Substitutions in a nanobody against small redox-active disulfide protein 2

The target was small redox-active disulfide protein 2, from Alphaproteobacteria.

Target sequence: MAKDVKVYGPGCKRCETTVQMVKDAADRVGVEVTVSKVTDLAEIAMAGVVSTPGIAVDGTLVHTGGLPDAAALERWLAA

Starting nanobody, numbered sequentially along the chain: QLQLVESGGGLVQPGGSLRLSCEASGFSFPDNDYYWYRQAPGKQRELVAFIDSDGYISYADSVKGRFTISRDNAKNTVYLQMNSLRPEDTAIYYCVTDEEDEDGDDNYWGKGTPVTVSS

The two are predicted to dock like this:
């Protein structure tokens, strides 16, 4: 089954890099993902994301602020 | 020492304008992203404006067209120009940044500058 990944951020450079990192990590671990971007500032704040990017996997917020660690991202997707 | 200091708040009439300033000390200012948050008594904190290191800007729908965020790298300062102010804009306004380091994400908040919009 595909994992649902949300990337929270207003569309800045770090947020776009994070989307690509998610896709690359999914390919490396062999997991199918659906990646969506959440760019509305009200929705970002309501999700508990103080600084972007934020990453949620299947509804669970696993990362906020700065680029994620690639190995951690693989672990989140493989779980 | 890492510090954010907001200023420029005060009492203003509806329809008026204020310019908030956020002075950043100890950060690598050109590389950081900056956020303006606000919180009114008894309400949840709102993210109202964002500017990144490349000058990409985003606003909450509630302030779009009335507020303008900008940055001046020579002065290590982020601004929030607030026009056409309404009573519902009354809040304490906070400047926020995230500082990248080896140990993960740390958010840094200013002490806030209060804004009151009232007759």
């Amino acid at each position: 089954m595909a994992k649902d990944v949300k990337v929270y951020g207003p569309g800045c450079k770090r947020c776009e890099t994070t989307v690509q990192m998610v896709k690359d990590a999914a390919d490396r671990v062999g997991v199918e993902v659906t990646v969506s971007k959440v760019t509305d500032l009200a929705e970002i704040a309501m999700a508990g994301v103080v600084s972007t990017p934020g990453i949620a996997v299947d509804g669970t917020l696993v990362h906020t602020g700065g680029l994620p660690d690639a190995a951690a991202l693989e672990r989140w997707l493989a779980a | 020492q890492l510090q954010l200091v907001e200023s420029g708040g005060g009492l203003v009439q509806p329809g008026g304008s204020l310019r908030l300033s956020c002075e950043a000390s100890g950060f690598s200012f050109p590389d950081n992203d900056y956020y303006w948050y606000r919180q009114a008594p008894g309400k949840q904190r709102e993210l109202v404006a964002f500017i990144d290191s490349d000058g990409y800007i985003s606003y909450a729908d509630s302030v779009k067209g009335r507020f303008t965020i900008s940055r001046d790298n020579a002065k290590n300062t982020v601004y929030l120009q607030m026009n056409s102010l309404r009573p519902e804009d009354t809040a304490i306004y906070y400047c926020v940044t995230d500082e990248e380091d080896e140990d993960g994400d740390d958010n840094y908040w200013g002490k806030g500058t209060p804004v009151t919009v009232s007759s």

Nothing here was measured; every structure and every outcome was a prediction.

Mutant 1. For the Asp33Arg/Tyr35Ser/Asp98Leu mutant, the predicted strength of binding shrank sharply from that of the starting design, our running best. In the nanobody's CDR1, Asp33 had formed a salt bridge with target Arg14, while Tyr35 had rested against target Ser51 and hydrogen-bonded to target Thr52. Asp98, in CDR3, had also touched that serine. The mutant could not be placed reliably on the target. An arginine facing an arginine may have been repelled, but any of the three substitutions could have done the damage.

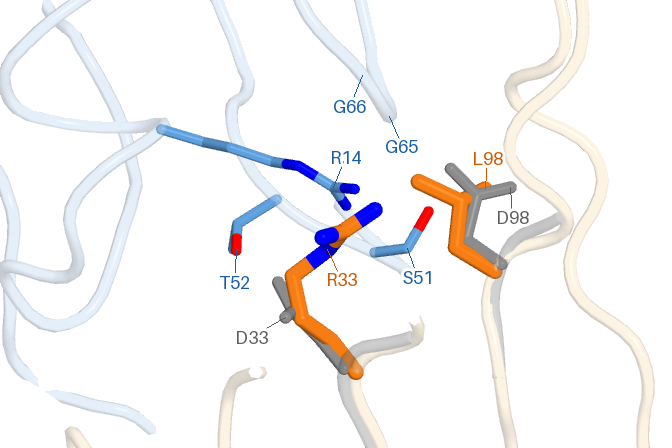
Asp33Arg and Asp98Leu laid onto the earlier pose near target Arg14, Ser51 and Thr52, with old side chains gray, new ones orange and target residues blue. Throughout, dashed lines are the polar contacts of just the one model drawn; some don't hold up in repeat predictions, and the text doesn't count them.

Mutant 2. Following Asp54Glu/Glu100Ala/Asp105Gly, the complex showed essentially unchanged predicted binding, so the starting design stayed. In CDR2, the longer Glu54 preserved the salt bridge to target Lys13 and also lay against it. In CDR3, Ala100 gave up a salt bridge and only grazed target Arg14, while Gly105 lost most of the contact with target Gly65. Those CDR3 contacts seemed dispensable, unless Glu54 made up for them.

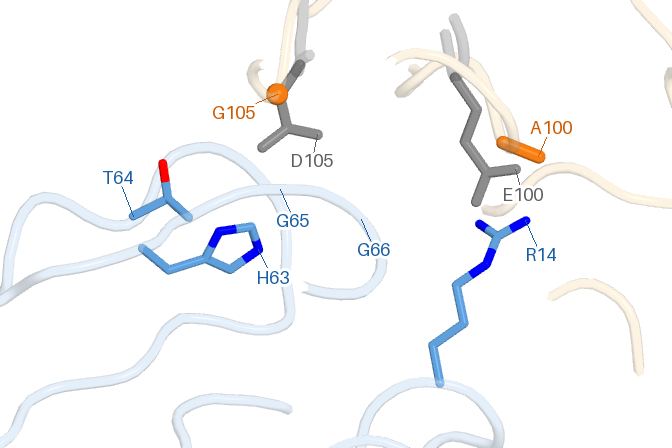
Asp105Gly and Glu100Ala, with target Arg14 and His63 through Gly66.

Mutant 3. Given Tyr35Trp/Asp52Glu/Ser58Leu, the mutant was expected to fall far short of the running best in binding the target. Besides Tyr35, this replaced two CDR2 residues: Asp52, which had sat against target Cys12, and Ser58, against target Leu41. No trustworthy pose emerged. All three side chains had grown, so crowding was a plausible cause.

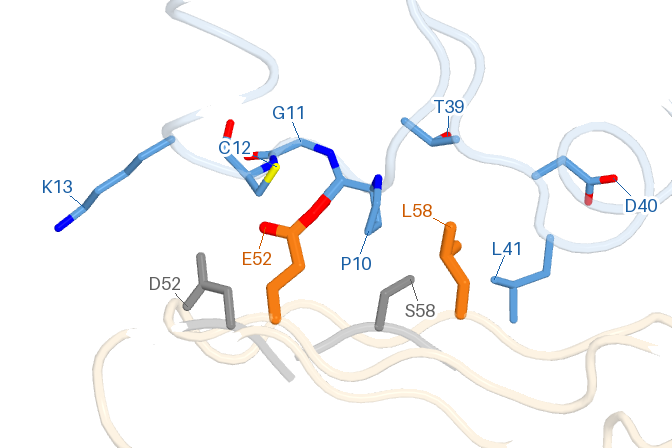
Ser58Leu and Asp52Glu, with target Pro10, Cys12, Lys13 and Leu41.

Mutant 4. Next came Phe50Tyr/Asp54Tyr/Glu100Tyr, whose modelled binding was much weaker than that of the running best. Phe50, in CDR2, had covered target Pro10 and Cys12, and the two acids had paired with target Lys13 and Arg14. The tyrosines brought a hydroxyl to a largely nonpolar contact and removed both charges. With the mutant's position uncertain, these possible costs could not be separated.

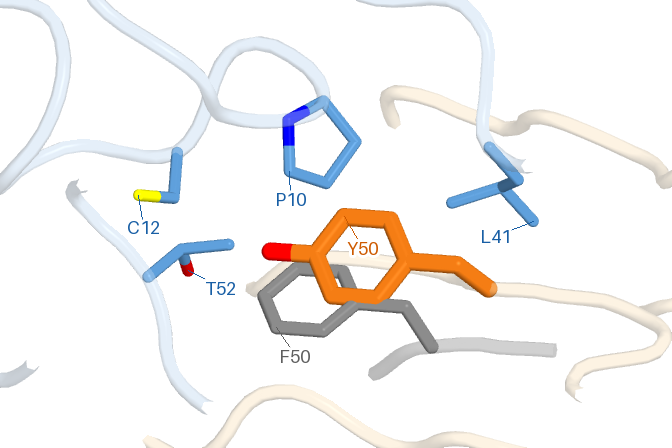
Phe50Tyr among target Pro10, Cys12, Leu41 and Thr52.

Mutant 5. Carrying Ser58Ile, the modelled complex appeared far less stable than the running best. Ser58 had touched Leu41 on a target helix, and you might expect a leucine to welcome a hydrophobic neighbour. Yet this substitution alone left no convincing pose. Perhaps there was room only for a small residue, which would also fit the result with Leu58 in mutant 3.

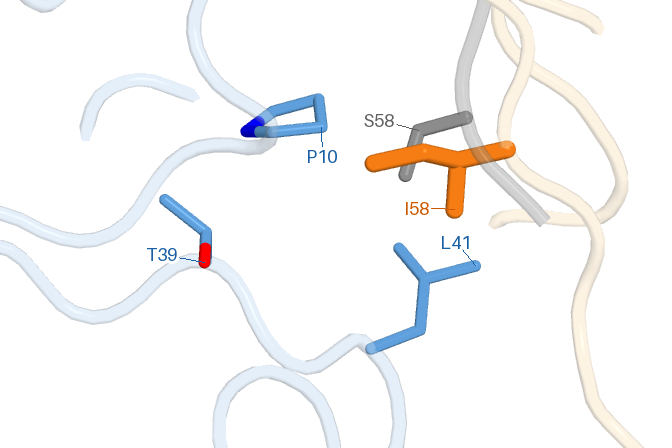
Ser58Ile beside target Pro10, Thr39 and Leu41.

Mutant 6. For the Asp98Asn mutant, the predicted strength of binding grew, and it became the running best. Asp98 had simply rested against target Ser51. Asn98 kept that contact, added a hydrogen bond to the serine and also met target Gly65. Asparagine is about the size of aspartate, but it is neutral and can donate hydrogen bonds, which probably suited these uncharged loop residues better.

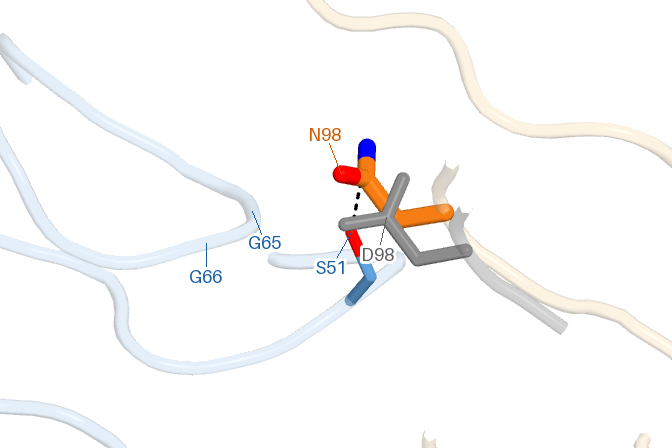
Asp98Asn with target Ser51, Gly65 and Gly66.

Mutant 7. Following Tyr56Ile/Ser58Phe/Asp105Phe, the complex showed severely impaired predicted binding. In the running best, Tyr56 of CDR2 had lain along target Pro10, Gly11 and Cys12 and hydrogen-bonded to the proline's backbone. Ser58 had also touched that proline, while Asp105 had only brushed target His63 and Gly65. No dependable arrangement was found. Bulk at binder position 58 was again a suspect, though it was not isolated here.

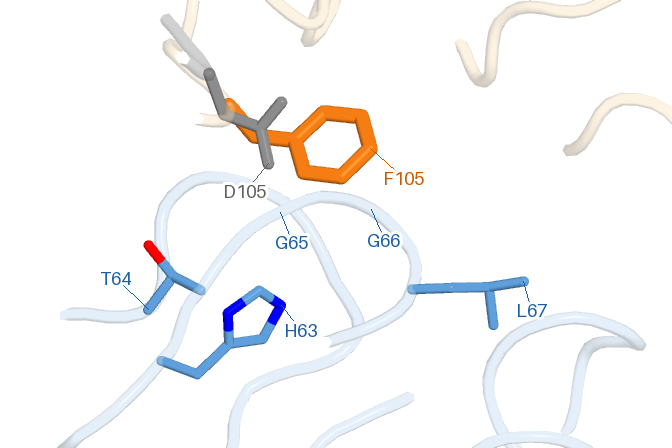
Asp105Phe laid onto the earlier pose, beside target His63 through Leu67.

Mutant 8. Given Tyr35Arg, the nanobody was expected to bind far less well than the running best. The tyrosine had leaned on target Ser51 and hydrogen-bonded to both the backbone and the side chain of target Thr52. With arginine, the model offered no reliable placement. A flexible, charged side chain presumably could not stand in for a rigid ring holding a hydroxyl against this loop.

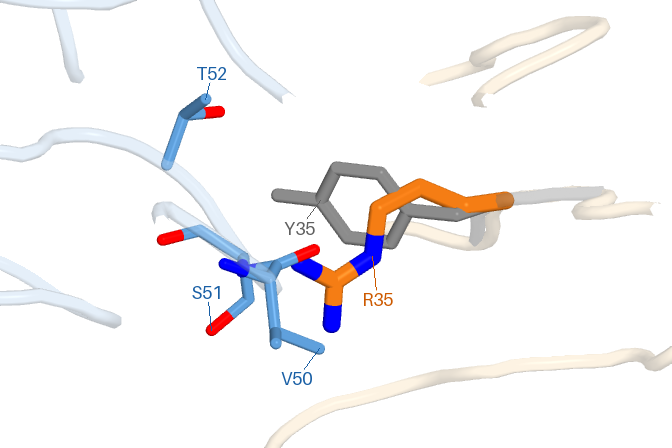
Tyr35Arg laid onto the earlier pose, with target Val50, Ser51 and Thr52.

Mutant 9. Then came Asp31Gln/Asp54Trp/Asn98Thr, whose computed binding was much weaker than that of the running best. Asp31, in CDR1, had hydrogen-bonded to target Arg14 through its own backbone, which glutamine could in principle also do. The other substitutions removed the acid paired with target Lys13 and the amide bonded to target Ser51. Those seemed the likelier losses, but there was no credible pose in which to check.

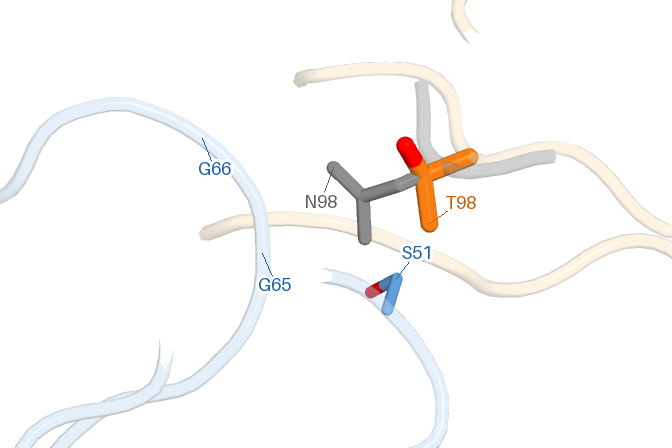
Asn98Thr near target Ser51, Gly65 and Gly66.

Mutant 10. Carrying Asp54Gln, the predicted complex appeared much less stable than the running best. The salt bridge to target Lys13 disappeared, and Gln54 found no lasting contact in its place. Recall that glutamate, almost the same shape as glutamine, had been tolerated in mutant 2. The comparison pointed to negative charge as what mattered here, consistent with the poor outcomes of the mutants containing Tyr54 and Trp54.

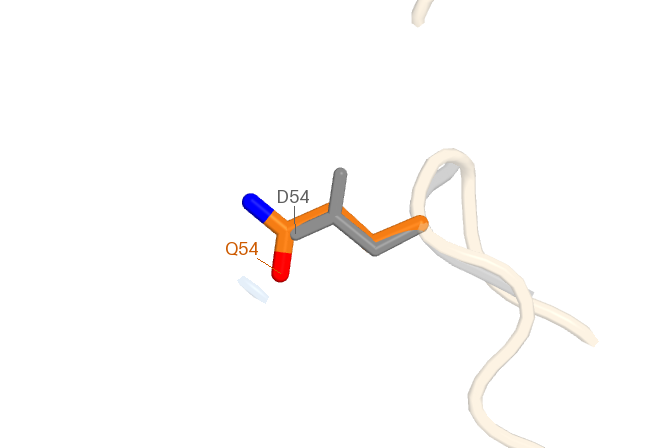
Asp54Gln, with the old binder laid onto the new pose and no target residue near enough to draw.

Mutant 11. For the Asp52Tyr mutant, the predicted strength of binding shrank greatly. Tyr52 kept the aspartate's contact with target Cys12, reached target Arg14 and hydrogen-bonded to target Thr52. Elsewhere, however, binder Tyr35 lost its bond to that threonine's side chain, and binder Asp31 lost its backbone bond to the arginine. Binder Phe50 traded target Cys12 for Leu41. The large ring apparently made its own contacts at the expense of its neighbours.

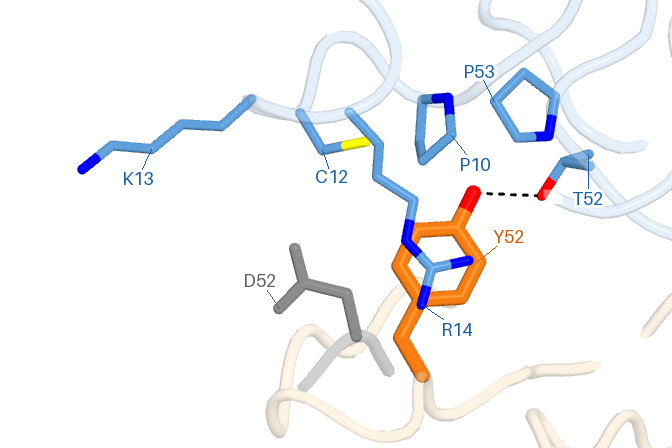
Asp52Tyr among target Pro10, Cys12, Arg14 and Thr52.

Mutant 12. Following Tyr35Val, the complex showed greatly impaired binding in the prediction, and its geometry was uncertain. Valine is short and has no hydroxyl, so it could not reproduce the tyrosine's hydrogen bonding to target Thr52 and probably could not cover target Ser51. Together with mutant 8, this suggested that losing the tyrosine was itself the problem.

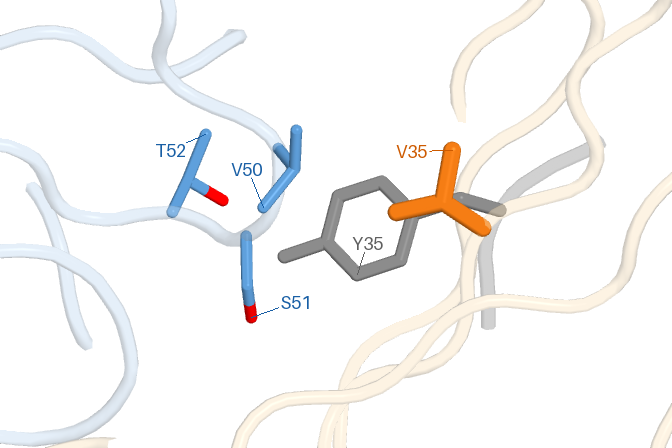
Tyr35Val with target Val50, Ser51 and Thr52.

Mutant 13. Given Ser53Asp, the mutant was expected to roughly equal the running best in binding, and it was not kept. Ser53, in CDR2, had scarcely reached target Arg14, whereas Asp53 formed a salt bridge with it. The contacts did not explain why this brought no gain; the cost of stripping water from the charges may have offset their attraction.

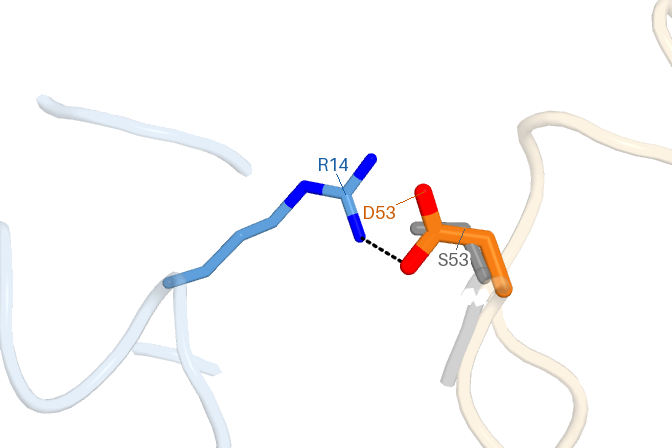
Ser53Asp beside target Arg14.

Mutant 14. Here it was Glu100Ala alone, and its predicted binding was on par with that of the running best, which stayed. Although Glu100 had paired with target Arg14 in the starting design, it had no persistent contact in the running best, and alanine made none either. As in mutant 2, this CDR3 acid seemed to contribute little.

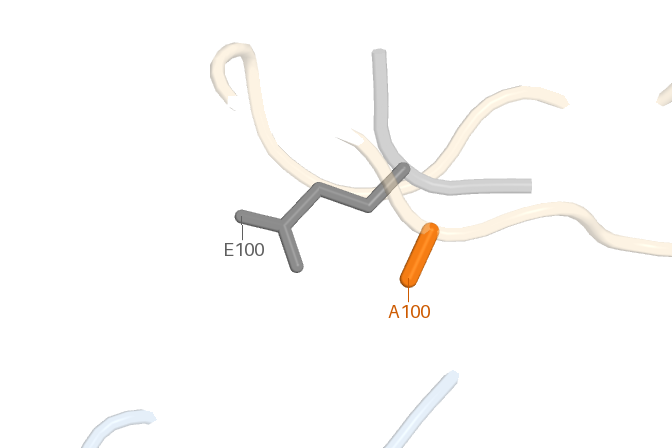
Glu100Ala, with no target residue close enough to draw.

Mutant 15. Carrying Tyr56Thr/Asp101Tyr/Asp105Gly, the modelled complex appeared more stable than the running best, and all three substitutions were carried forward. Thr56 still touched target Cys12 but gave up the tyrosine's contacts with target Pro10 and Gly11. In CDR3, position 101 had no steady partner before or after, and Gly105 lost a faint contact with target His63 and Gly65. Meanwhile, binder Asp52 gained a hydrogen bond to the backbone of target Lys13, and binder Glu100 regained its salt bridge with target Arg14. The loops may have settled more favourably, but no single substitution could be credited.

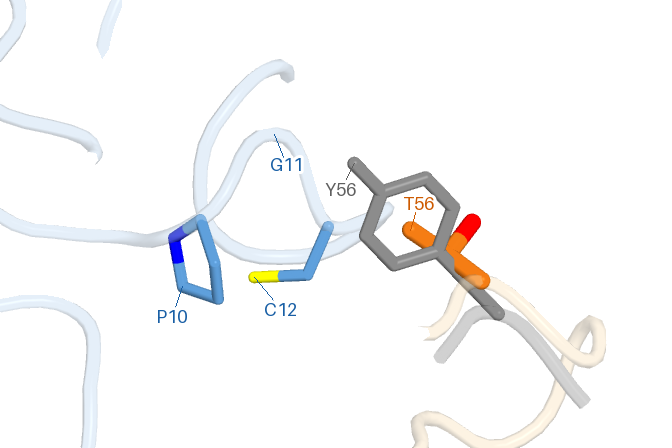
Tyr56Thr alongside target Pro10, Gly11 and Cys12.

Mutant 16. For the Tyr35Phe/Thr56Ser/Asn98Val mutant, the predicted strength of binding fell far below that of the running best. Phe35 lacked the hydroxyl for bonding to target Thr52, Val98 lacked the amide for target Ser51, and Ser56 offered less surface to target Cys12. No reliable pose remained. Lost hydrogen bonding was a reasonable explanation, though the three effects were not separated.

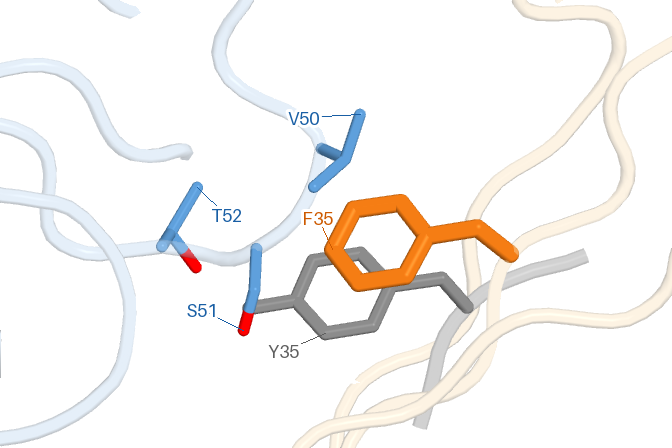
Tyr35Phe near target Val50, Ser51 and Thr52.

The best design overall was mutant 15, which carried Tyr56Thr/Asp98Asn/Asp101Tyr/Asp105Gly and was predicted to bind far better than the start, with a confidently modelled interface.

Final sequence: QLQLVESGGGLVQPGGSLRLSCEASGFSFPDNDYYWYRQAPGKQRELVAFIDSDGTISYADSVKGRFTISRDNAKNTVYLQMNSLRPEDTAIYYCVTNEEYEDGGDNYWGKGTPVTVSS

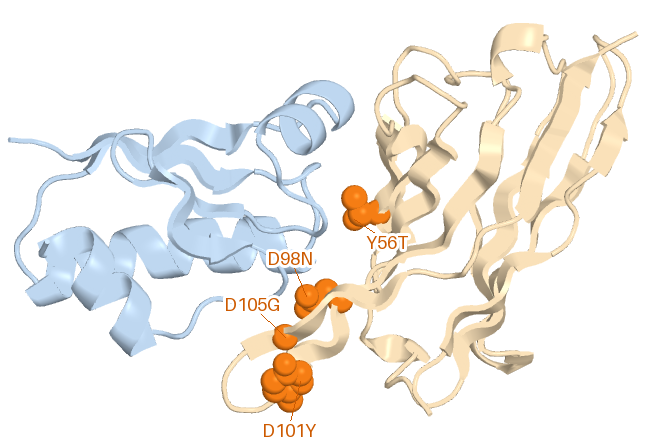
The whole final complex, with the target pale blue, the binder pale orange and side chains that differ from the start as orange spheres.

So what did this target want? At its Val49 to Thr52 loop, the predictions favoured aromatic rings and neutral hydrogen-bonding groups, above all the binder's Tyr35 and Asn98. Binder Tyr37, Asn107 and Trp109 surrounded target Val50, and binder Leu47 met target Leu41, although these were never varied.

At the target's basic Lys13 and Arg14, the predictions favoured acids, most clearly at binder position 54. Binder Asp33 and Glu100 paired with the arginine, but an extra acid at position 53 had added nothing evident. Around target Pro10 and Cys12, the favoured design set Phe50 beside the compact Asp52, Thr56 and Ser58. The changes to avoid, on these predictions, were replacing Tyr35, neutralizing position 54 and adding bulk at positions 52 or 58.